A minibinder for a Campylobacter corcagiensis beta-lactamase

Target beta-lactamase, possibly a single domain: MLSGLLSGLLFANDLLVVENNFEKCITKSDKDACGFVENYLKSGCEAGSWSKCFLYADMIGRAIGVERDYVGAYELFKAGCEANASESCYELSVQYLDGKGVPADFSKSGEALVKACDLGSKRACDVLQFVQ

Starting minibinder, 68 residues: RRRRRRRRRRLAQQIKESFATRGIDMDDAVDEFFAAVDDDDDEAIMRFLVAPDTQYYSPRRTFYEYLL

The two are predicted to dock like this:
Amino acid sequence: MLSGLLSGLLFANDLLVVENNFEKCITKSDKDACGFVENYLKSGCEAGSWSKCFLYADMIGRAIGVERDYVGAYELFKAGCEANASESCYELSVQYLDGKGVPADFSKSGEALVKACDLGSKRACDVLQFVQ
Amino acid sequence: RRRRRRRRRRLAQQIKESFATRGIDMDDAVDEFFAAVDDDDDEAIMRFLVAPDTQYYSPRRTFYEYLL
């Protein structure tokens, strides 16, 4: 019982550190803070966390305090969509629509969007209602 | 075809007004949308429909949504 409480306190402190660095990264363009967040997300992605893979892809694709990598972001969103992460499928559809990291392909964009909707993405389903 | 375009224009105007009420400005995208509706350009229509999620992106909302 005591070890479970201590583990929860240590987990909460780790999140506070990440949150503090993230806020410095986006509000002050602090290179060390952005690098900390990038390494945290990349390491979590490599350890099998799809939510951290998504955040890492988003960070490098939008160049949030780090060097832009369209191809890296595309590959991560594609892998997330193949793993049935609905929001990765949605972002993959945008990558194909805009040709970021991959040649623009409206057919593949549509396929990714349909999969996102089938997986429970409300925003993907809403978009599909207008183009049907 | 003309009825479908009219319906899409009504829906686009309703979406624009809804986003403007929430402080989201899509004026440039709305011009593109109406041109796409006139041309039955489904690809351009789709770009307009996803624009609020990409053009008004919030790194803070995204980060906290997925971190926890």

The site was largely helical, with nonpolar target residues such as Phe22, Phe54, Leu97, Phe106, Val127 and Phe130 lying among charged ones such as Glu19, Arg62, Arg123 and Asp126. All structures and changes in binding described here came from computation, not measurement.

Each candidate was compared with the parent sequence, the best design up to that point. Mutated residues belong to the binder, and the partners they touched belong to the target.

1. The first candidate changed aspartate 53 to methionine in helix 3 and threonine 62 to leucine in helix 4. The starting design could not be placed reliably, so the old contacts were unknown. The candidate outperformed it in silico and became the parent sequence. Met53 lay against Tyr90, Arg123 and Val127, and Leu62 against Phe54 and Asp58. Nonpolar side chains probably suited these partly hydrophobic patches, though neither mutation was tested alone.

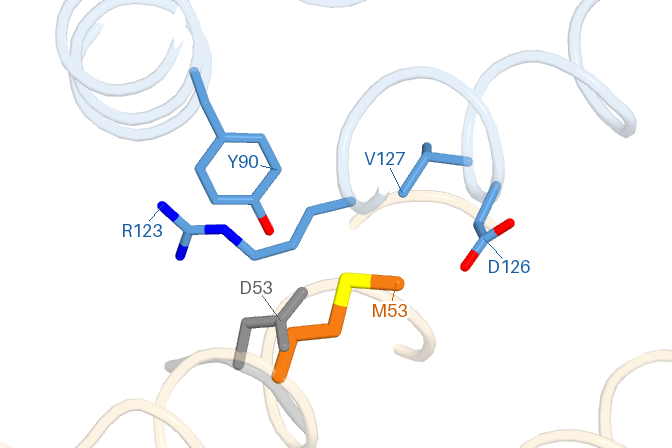
Aspartate 53 to methionine, with the old side chain gray, the new one orange, and target Tyr90, Arg123, Asp126 and Val127 blue. In every panel, a dashed line is a polar contact in that particular model; the text goes by what most predictions agree on, which may be fewer bonds.

2. Phenylalanine 33 to glutamine, in helix 2, accompanied methionine 53 to glutamine. Phe33 had touched Phe130, and Met53 had touched Tyr90, Arg123 and Val127. The candidate roughly matched the parent sequence in silico and was not kept. Gln33 had no stable partner and Gln53 retained only Arg123. Binder Gln14 reached Phe130, but the contacts did not explain why the losses cost so little.

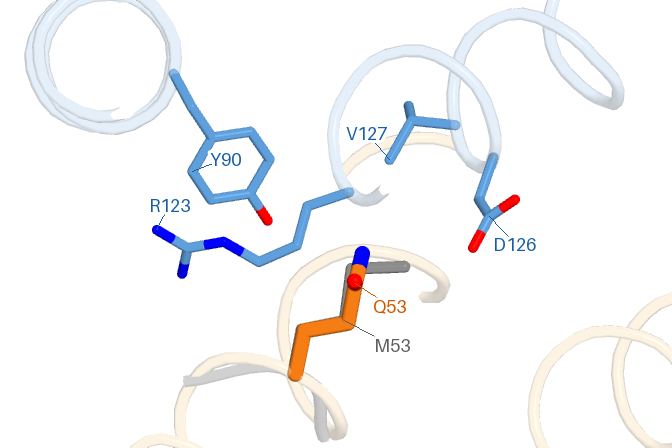
Methionine 53 to glutamine, beside target Tyr90, Arg123, Asp126 and Val127.

3. Next came serine 18 to leucine in helix 1 and tyrosine 57 to phenylalanine in a loop. Ser18 had no lasting contact, while Tyr57 rested on Arg123 and made a backbone hydrogen bond to Arg62. In silico the pair outperformed the parent sequence, and both were carried forward. Phe57 preserved the loop contacts, Leu18 met Asp126 and Phe130, and binder Asp42 gained a hydrogen bond to the Gln132 backbone. Fuller coverage around target Phe130 may have helped.

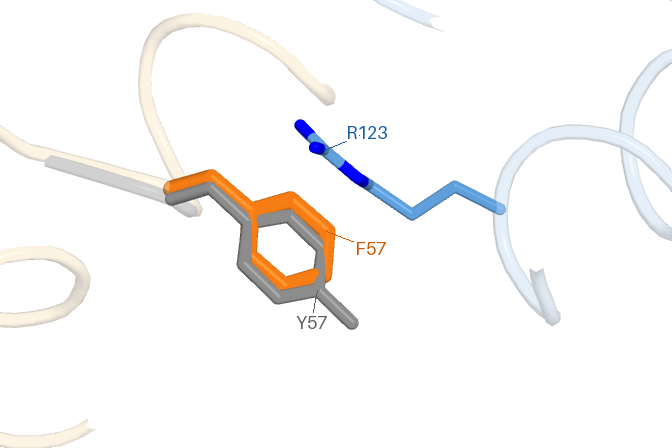
Tyrosine 57 to phenylalanine, beside target Arg123.

4. Methionine 53 to glutamine and phenylalanine 57 to glutamate replaced two residues that rested on Arg123. This candidate underperformed greatly in silico and had no reliable placement. Because Gln53 had been tolerated earlier, suspicion fell on the charge at position 57, or on losing both nonpolar side chains together.

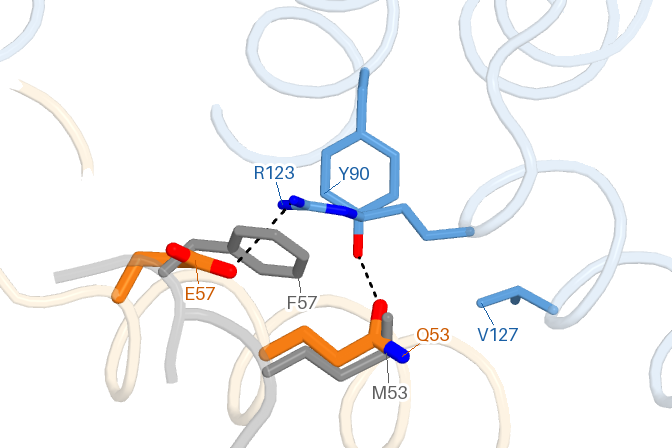
Methionine 53 to glutamine and phenylalanine 57 to glutamate, with target Tyr90, Arg123 and Val127.

5. In helix 3, glutamate 43 to tyrosine was combined with methionine 53 to tyrosine. Glu43 had touched Phe106, and Met53 had touched Arg123 and Val127. The result underperformed by a wide margin in silico. Tyr43 hydrogen-bonded to the Leu97 backbone and Tyr53 to Asp126, but binder Arg47 lost its bond to Leu97 and binder Val50 left Val94. The bulky rings may have unseated the helix.

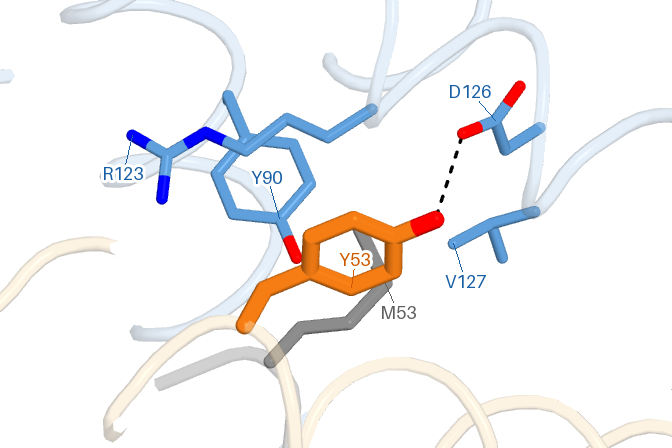
Methionine 53 to tyrosine, near target Tyr90, Arg123, Asp126 and Val127.

6. Glutamine 14 to arginine, in helix 1, was paired with aspartate 42 to asparagine, in helix 3. Gln14 had lain on Phe130, and Asp42 against Phe106, Val131 and Gln132. In silico, the candidate underperformed severely. Arg14 found no steady partner, Asn42 kept only Val131, and binder Leu18 and Arg22 both left Asp126. Helix 1 had probably shifted in this sequence, since binder Arg8 now met Phe130.

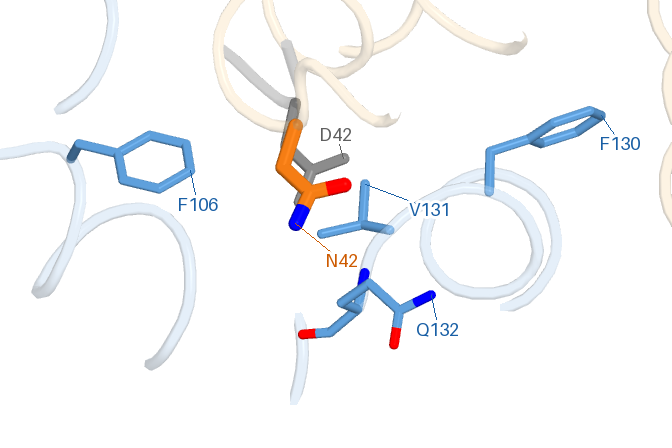
Aspartate 42 to asparagine, with target Phe106, Phe130, Val131 and Gln132.

7. Helix 4 received proline 59 to tryptophan and tyrosine 64 to lysine. Pro59 had touched Arg62 and Ile64, while Tyr64 lay on Glu19 and hydrogen-bonded to Glu23. The pair underperformed in silico. Trp59 reached a broad patch including Phe22, Ile26 and Leu55, and Lys64 formed a salt bridge with Glu19. However, binder Thr54 and Phe57 lost their backbone bonds to Arg62, which perhaps outweighed the gains.

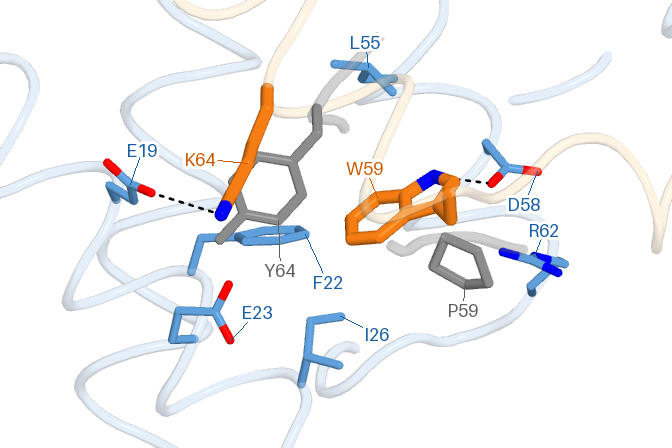
Proline 59 to tryptophan and tyrosine 64 to lysine, with target residues including Glu19, Phe22, Glu23 and Arg62.

8. Glutamate 43 to tryptophan came with arginine 47 to leucine. Glu43 had touched Phe106, while Arg47, a helical turn away, bonded to the Leu97 backbone and paired with Asp98. The candidate underperformed heavily in silico. Both new side chains touched Leu97, but the polar links were gone and binder Met53 left Val127. Added bulk at position 43 or lost charge at 47 could have been responsible.

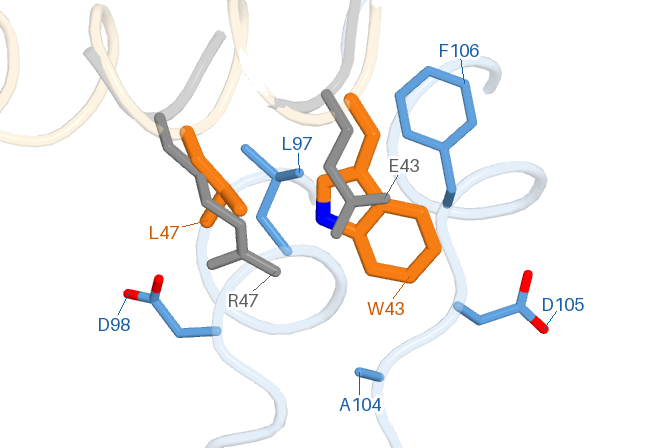
Glutamate 43 to tryptophan and arginine 47 to leucine, near target Leu97, Asp98 and Phe106.

9. Proline 59 to tryptophan returned with tyrosine 64 to histidine, again replacing contacts with Arg62, Ile64, Glu19 and Glu23. This version underperformed the parent sequence in silico. His64 hydrogen-bonded to Glu19 and Trp59 packed widely, but the same backbone bonds to Arg62 disappeared. The repetition suggested that tryptophan displaced the neighboring loop, although both candidates also lacked Tyr64.

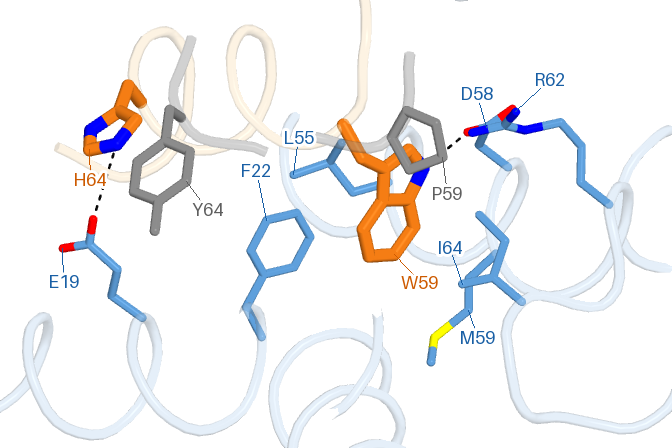
Proline 59 to tryptophan and tyrosine 64 to histidine, with target residues including Glu19, Phe22, Asp58 and Arg62.

10. Arginine 7 to asparagine and leucine 18 to proline both fell in helix 1, where Arg7 had grazed Gln132 and Leu18 had covered Asp126 and Phe130. In silico the candidate underperformed. Asn7 made no lasting contact and Pro18 only brushed Asp126. Proline, lacking a backbone amide hydrogen, may have disturbed the helix as well as reducing packing.

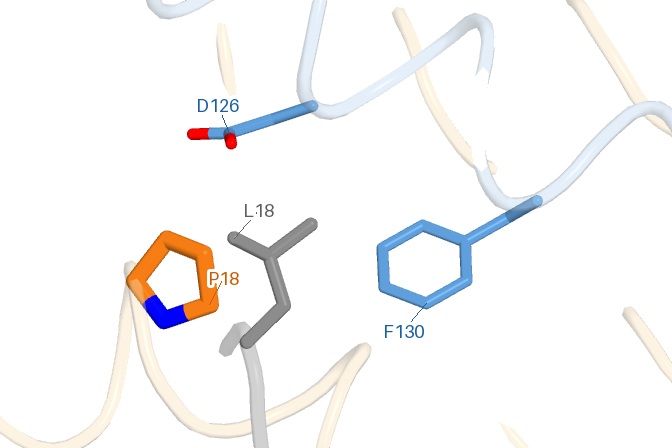
Leucine 18 to proline, beside target Asp126 and Phe130.

11. Arginine 7 to leucine was joined by aspartate 42 to phenylalanine. Arg7 had skimmed Gln132, whereas Asp42 bonded to its backbone and touched Phe106 and Val131. The candidate underperformed badly in silico, with no dependable binding mode. A phenyl ring could not supply that hydrogen bond and may have crowded the site.

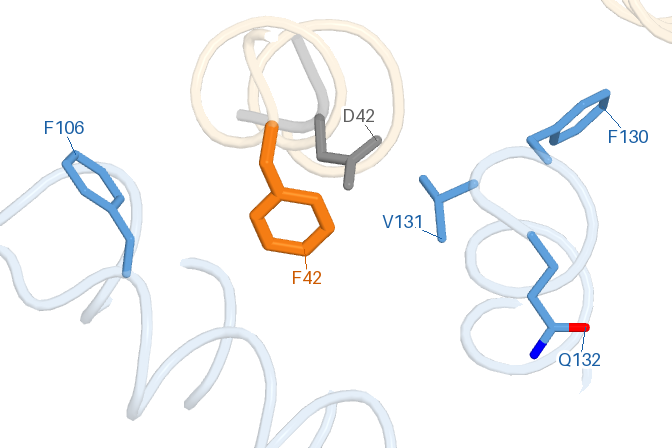
Aspartate 42 to phenylalanine, with target Phe106, Phe130, Val131 and Gln132.

12. Aspartate 42 to glutamate lengthened the side chain bonded to Gln132, while phenylalanine 63 to valine shortened a helix 4 residue lying on Val18 and Phe22. Together they underperformed greatly in silico, leaving the binder's position uncertain. Either excess reach at 42 or lost aromatic packing at 63 might have accounted for this.

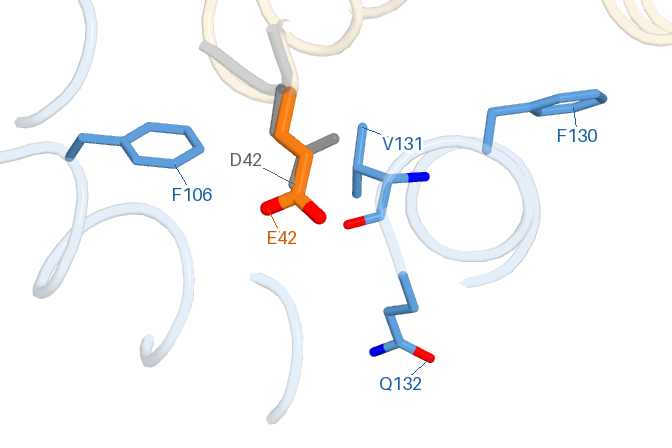
Aspartate 42 to glutamate, near target Phe106, Phe130, Val131 and Gln132.

13. Glutamine 14 to tryptophan and aspartate 42 to tryptophan replaced the contact with Phe130 and those with Phe106, Val131 and Gln132, respectively. In silico the candidate underperformed sharply, and no trustworthy complex emerged. Position 42 seemed to have little spare room, though every enlargement there had come with a second mutation.

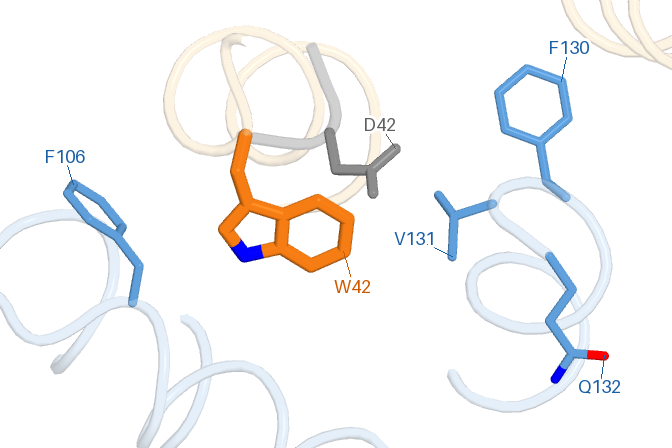
Aspartate 42 to tryptophan, beside target Phe106, Phe130, Val131 and Gln132.

14. Arginine 22 to leucine, in helix 1, was combined with arginine 47 to lysine. Arg22 had paired with Asp126 but sat near the like-charged Lys122, and Arg47 had bonded to Leu97 and Asp98. The candidate outperformed the parent sequence in silico and replaced it. Leu22 had no steady partner, and Lys47 simply rested on Leu97. Relief of charge repulsion was a possible reason, since no new contact explained the gain.

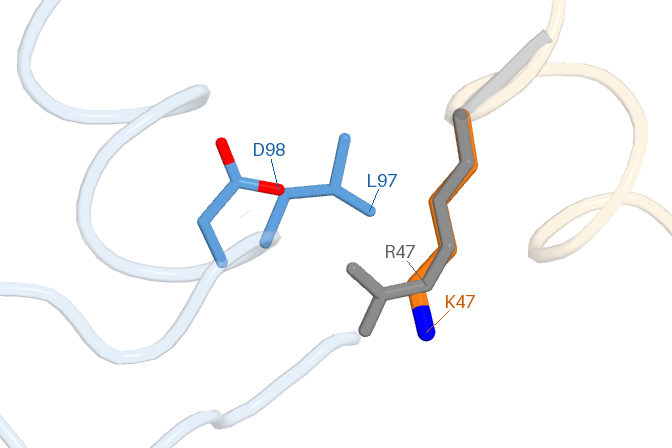
Arginine 47 to lysine, with target Leu97 and Asp98.

15. Valine 50 to threonine in helix 3 accompanied tyrosine 66 to valine in helix 4. Val50 had touched Val94 and Leu97, and Tyr66 had spanned Phe54, Leu55 and Glu87. The pair underperformed the new parent sequence by far in silico. Thr50 still packed, against Val94 and Val127, but Val66 reached only Ser51, and binder Phe57 lost its bond to Arg62. Removing the broad ring plausibly contributed.

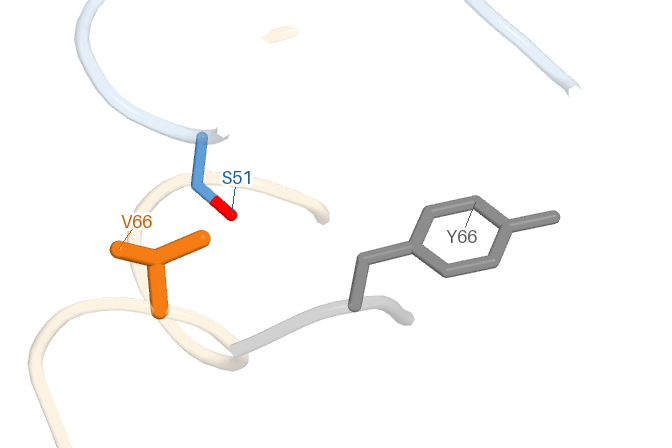
Tyrosine 66 to valine near target Ser51, with the old binder superimposed on the new pose.

16. Methionine 46 to histidine, in helix 3, came with phenylalanine 63 to arginine. Met46 had nestled among Leu97, Phe106 and Leu113, and Phe63 against Val18, Glu19 and Phe22. This candidate underperformed severely in silico and could not be positioned with confidence. Polar side chains probably suited these mostly hydrophobic patches poorly.

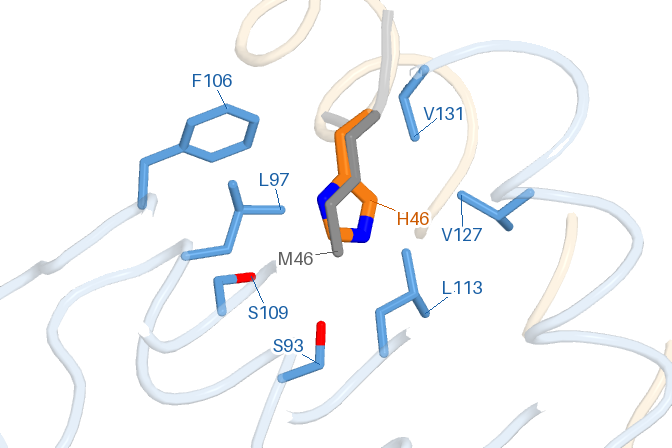
Methionine 46 to histidine, among target residues including Leu97, Phe106 and Leu113.

17. Glutamine 14 to arginine and leucine 49 to threonine altered two neighbors of Phe130, with Leu49 in helix 3 also touching Val127. The candidate ran about level in silico, and the parent sequence stayed. Both new residues still met Phe130. Arg14 added a hydrogen bond to Gln129 and binder Val50 picked up Val127, perhaps offsetting the shorter reach of threonine.

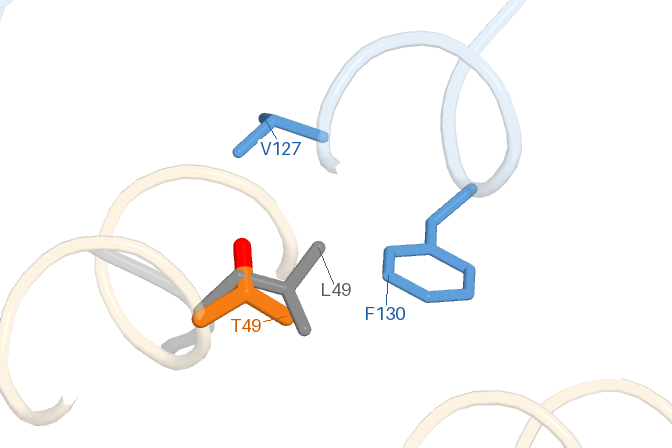
Leucine 49 to threonine, beside target Val127 and Phe130.

18. Glutamine 14 to arginine and aspartate 42 to asparagine recurred on the newer parent sequence, where Gln14 touched Phe130 and Asp42 bonded to Gln132. This time the pair roughly tied in silico, and it was not adopted. Arg14 held Phe130 and bonded to Gln129, while Asn42 preserved the bond to the Gln132 backbone. The contrast with candidate 6 suggested that tolerance depended on the residues at binder positions 22 and 47.

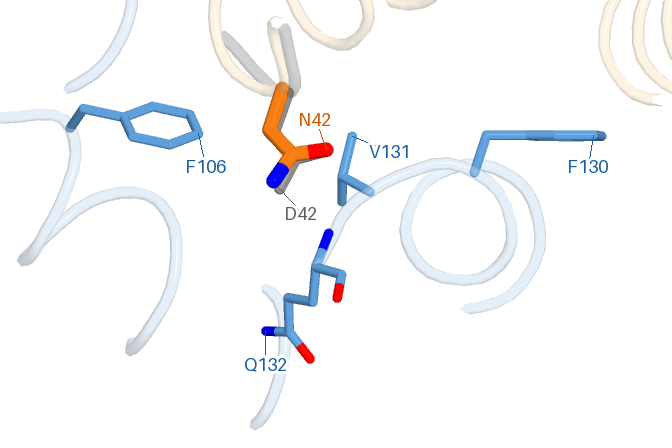
Aspartate 42 to asparagine, near target Phe106, Phe130, Val131 and Gln132.

19. Methionine 53 to tryptophan was paired with phenylalanine 63 to tryptophan. Met53 had touched Arg123 and Val127, and Phe63 had touched Val18, Glu19 and Phe22. In silico, the candidate underperformed. Trp53 kept only Arg123. Trp63 extended to Val37, Tyr40 and Leu41, but binder Arg60 left Phe22 and binder Tyr64 lost its bond to Glu23. The larger rings may have displaced their neighbors.

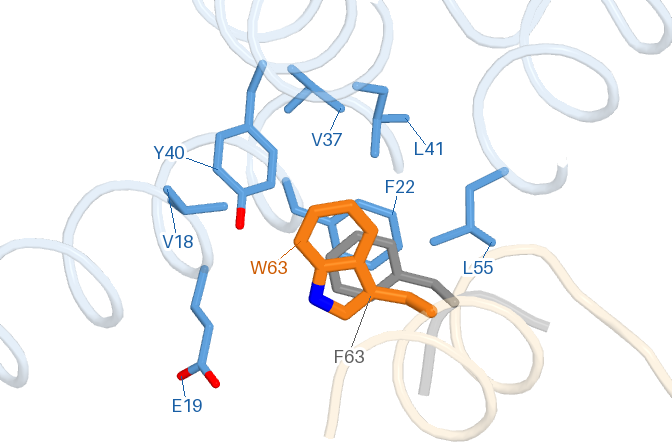
Phenylalanine 63 to tryptophan, with target residues including Val18, Phe22, Tyr40 and Leu41.

Candidate 14 was the best overall, far outperforming the starting design in silico with a confidently predicted interface. Its retained mutations gave the binder Leu18, Leu22, Lys47, Met53, Phe57 and Leu62.

Final sequence: RRRRRRRRRRLAQQIKELFATLGIDMDDAVDEFFAAVDDDDDEAIMKFLVAPMTQYFSPRRLFYEYLL

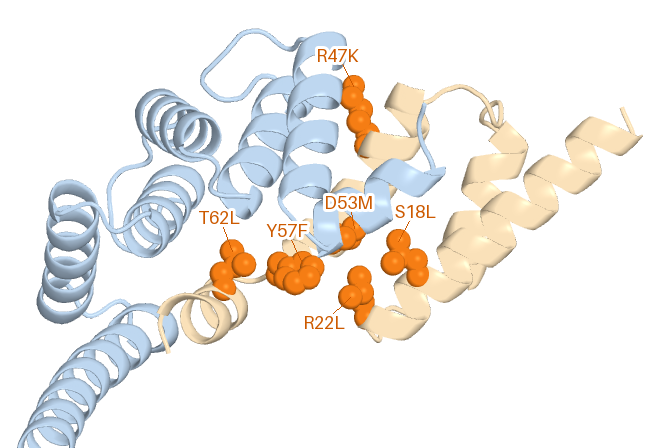
The final complex, with the target pale blue, the binder pale orange, and side chains that differ from the start as orange spheres.

The predictions favored a broad nonpolar face on the binder. In helix 3, aliphatic Ile45, Met46, Leu49, Val50 and Met53 covered target Val94, Leu97, Phe106, Val127 and Phe130, while Gln14, Ile15 and Leu18 of helix 1 bordered target Asp126 and Phe130. In helix 4, Leu62 and the aromatic Phe63 and Tyr66 covered target Val18, Phe22, Phe54 and Leu55. The favored polar links ran from a short side chain at binder position 42 to the Gln132 backbone, from binder Phe57 through a backbone bond to Arg62, and from binder Arg60 and Tyr64 to the acidic patch at Glu19 and Glu23.

The predictions disfavored candidates with larger residues at binder position 42, bulky rings at 43, 53 or 59, proline at 18, glutamate at 57, or the tested replacements for Met46, Phe63, Tyr64 and Tyr66. Because mutations came in pairs, these preferences remained inferences. Extra contacts repeatedly failed to improve predicted binding when established ones were lost alongside them.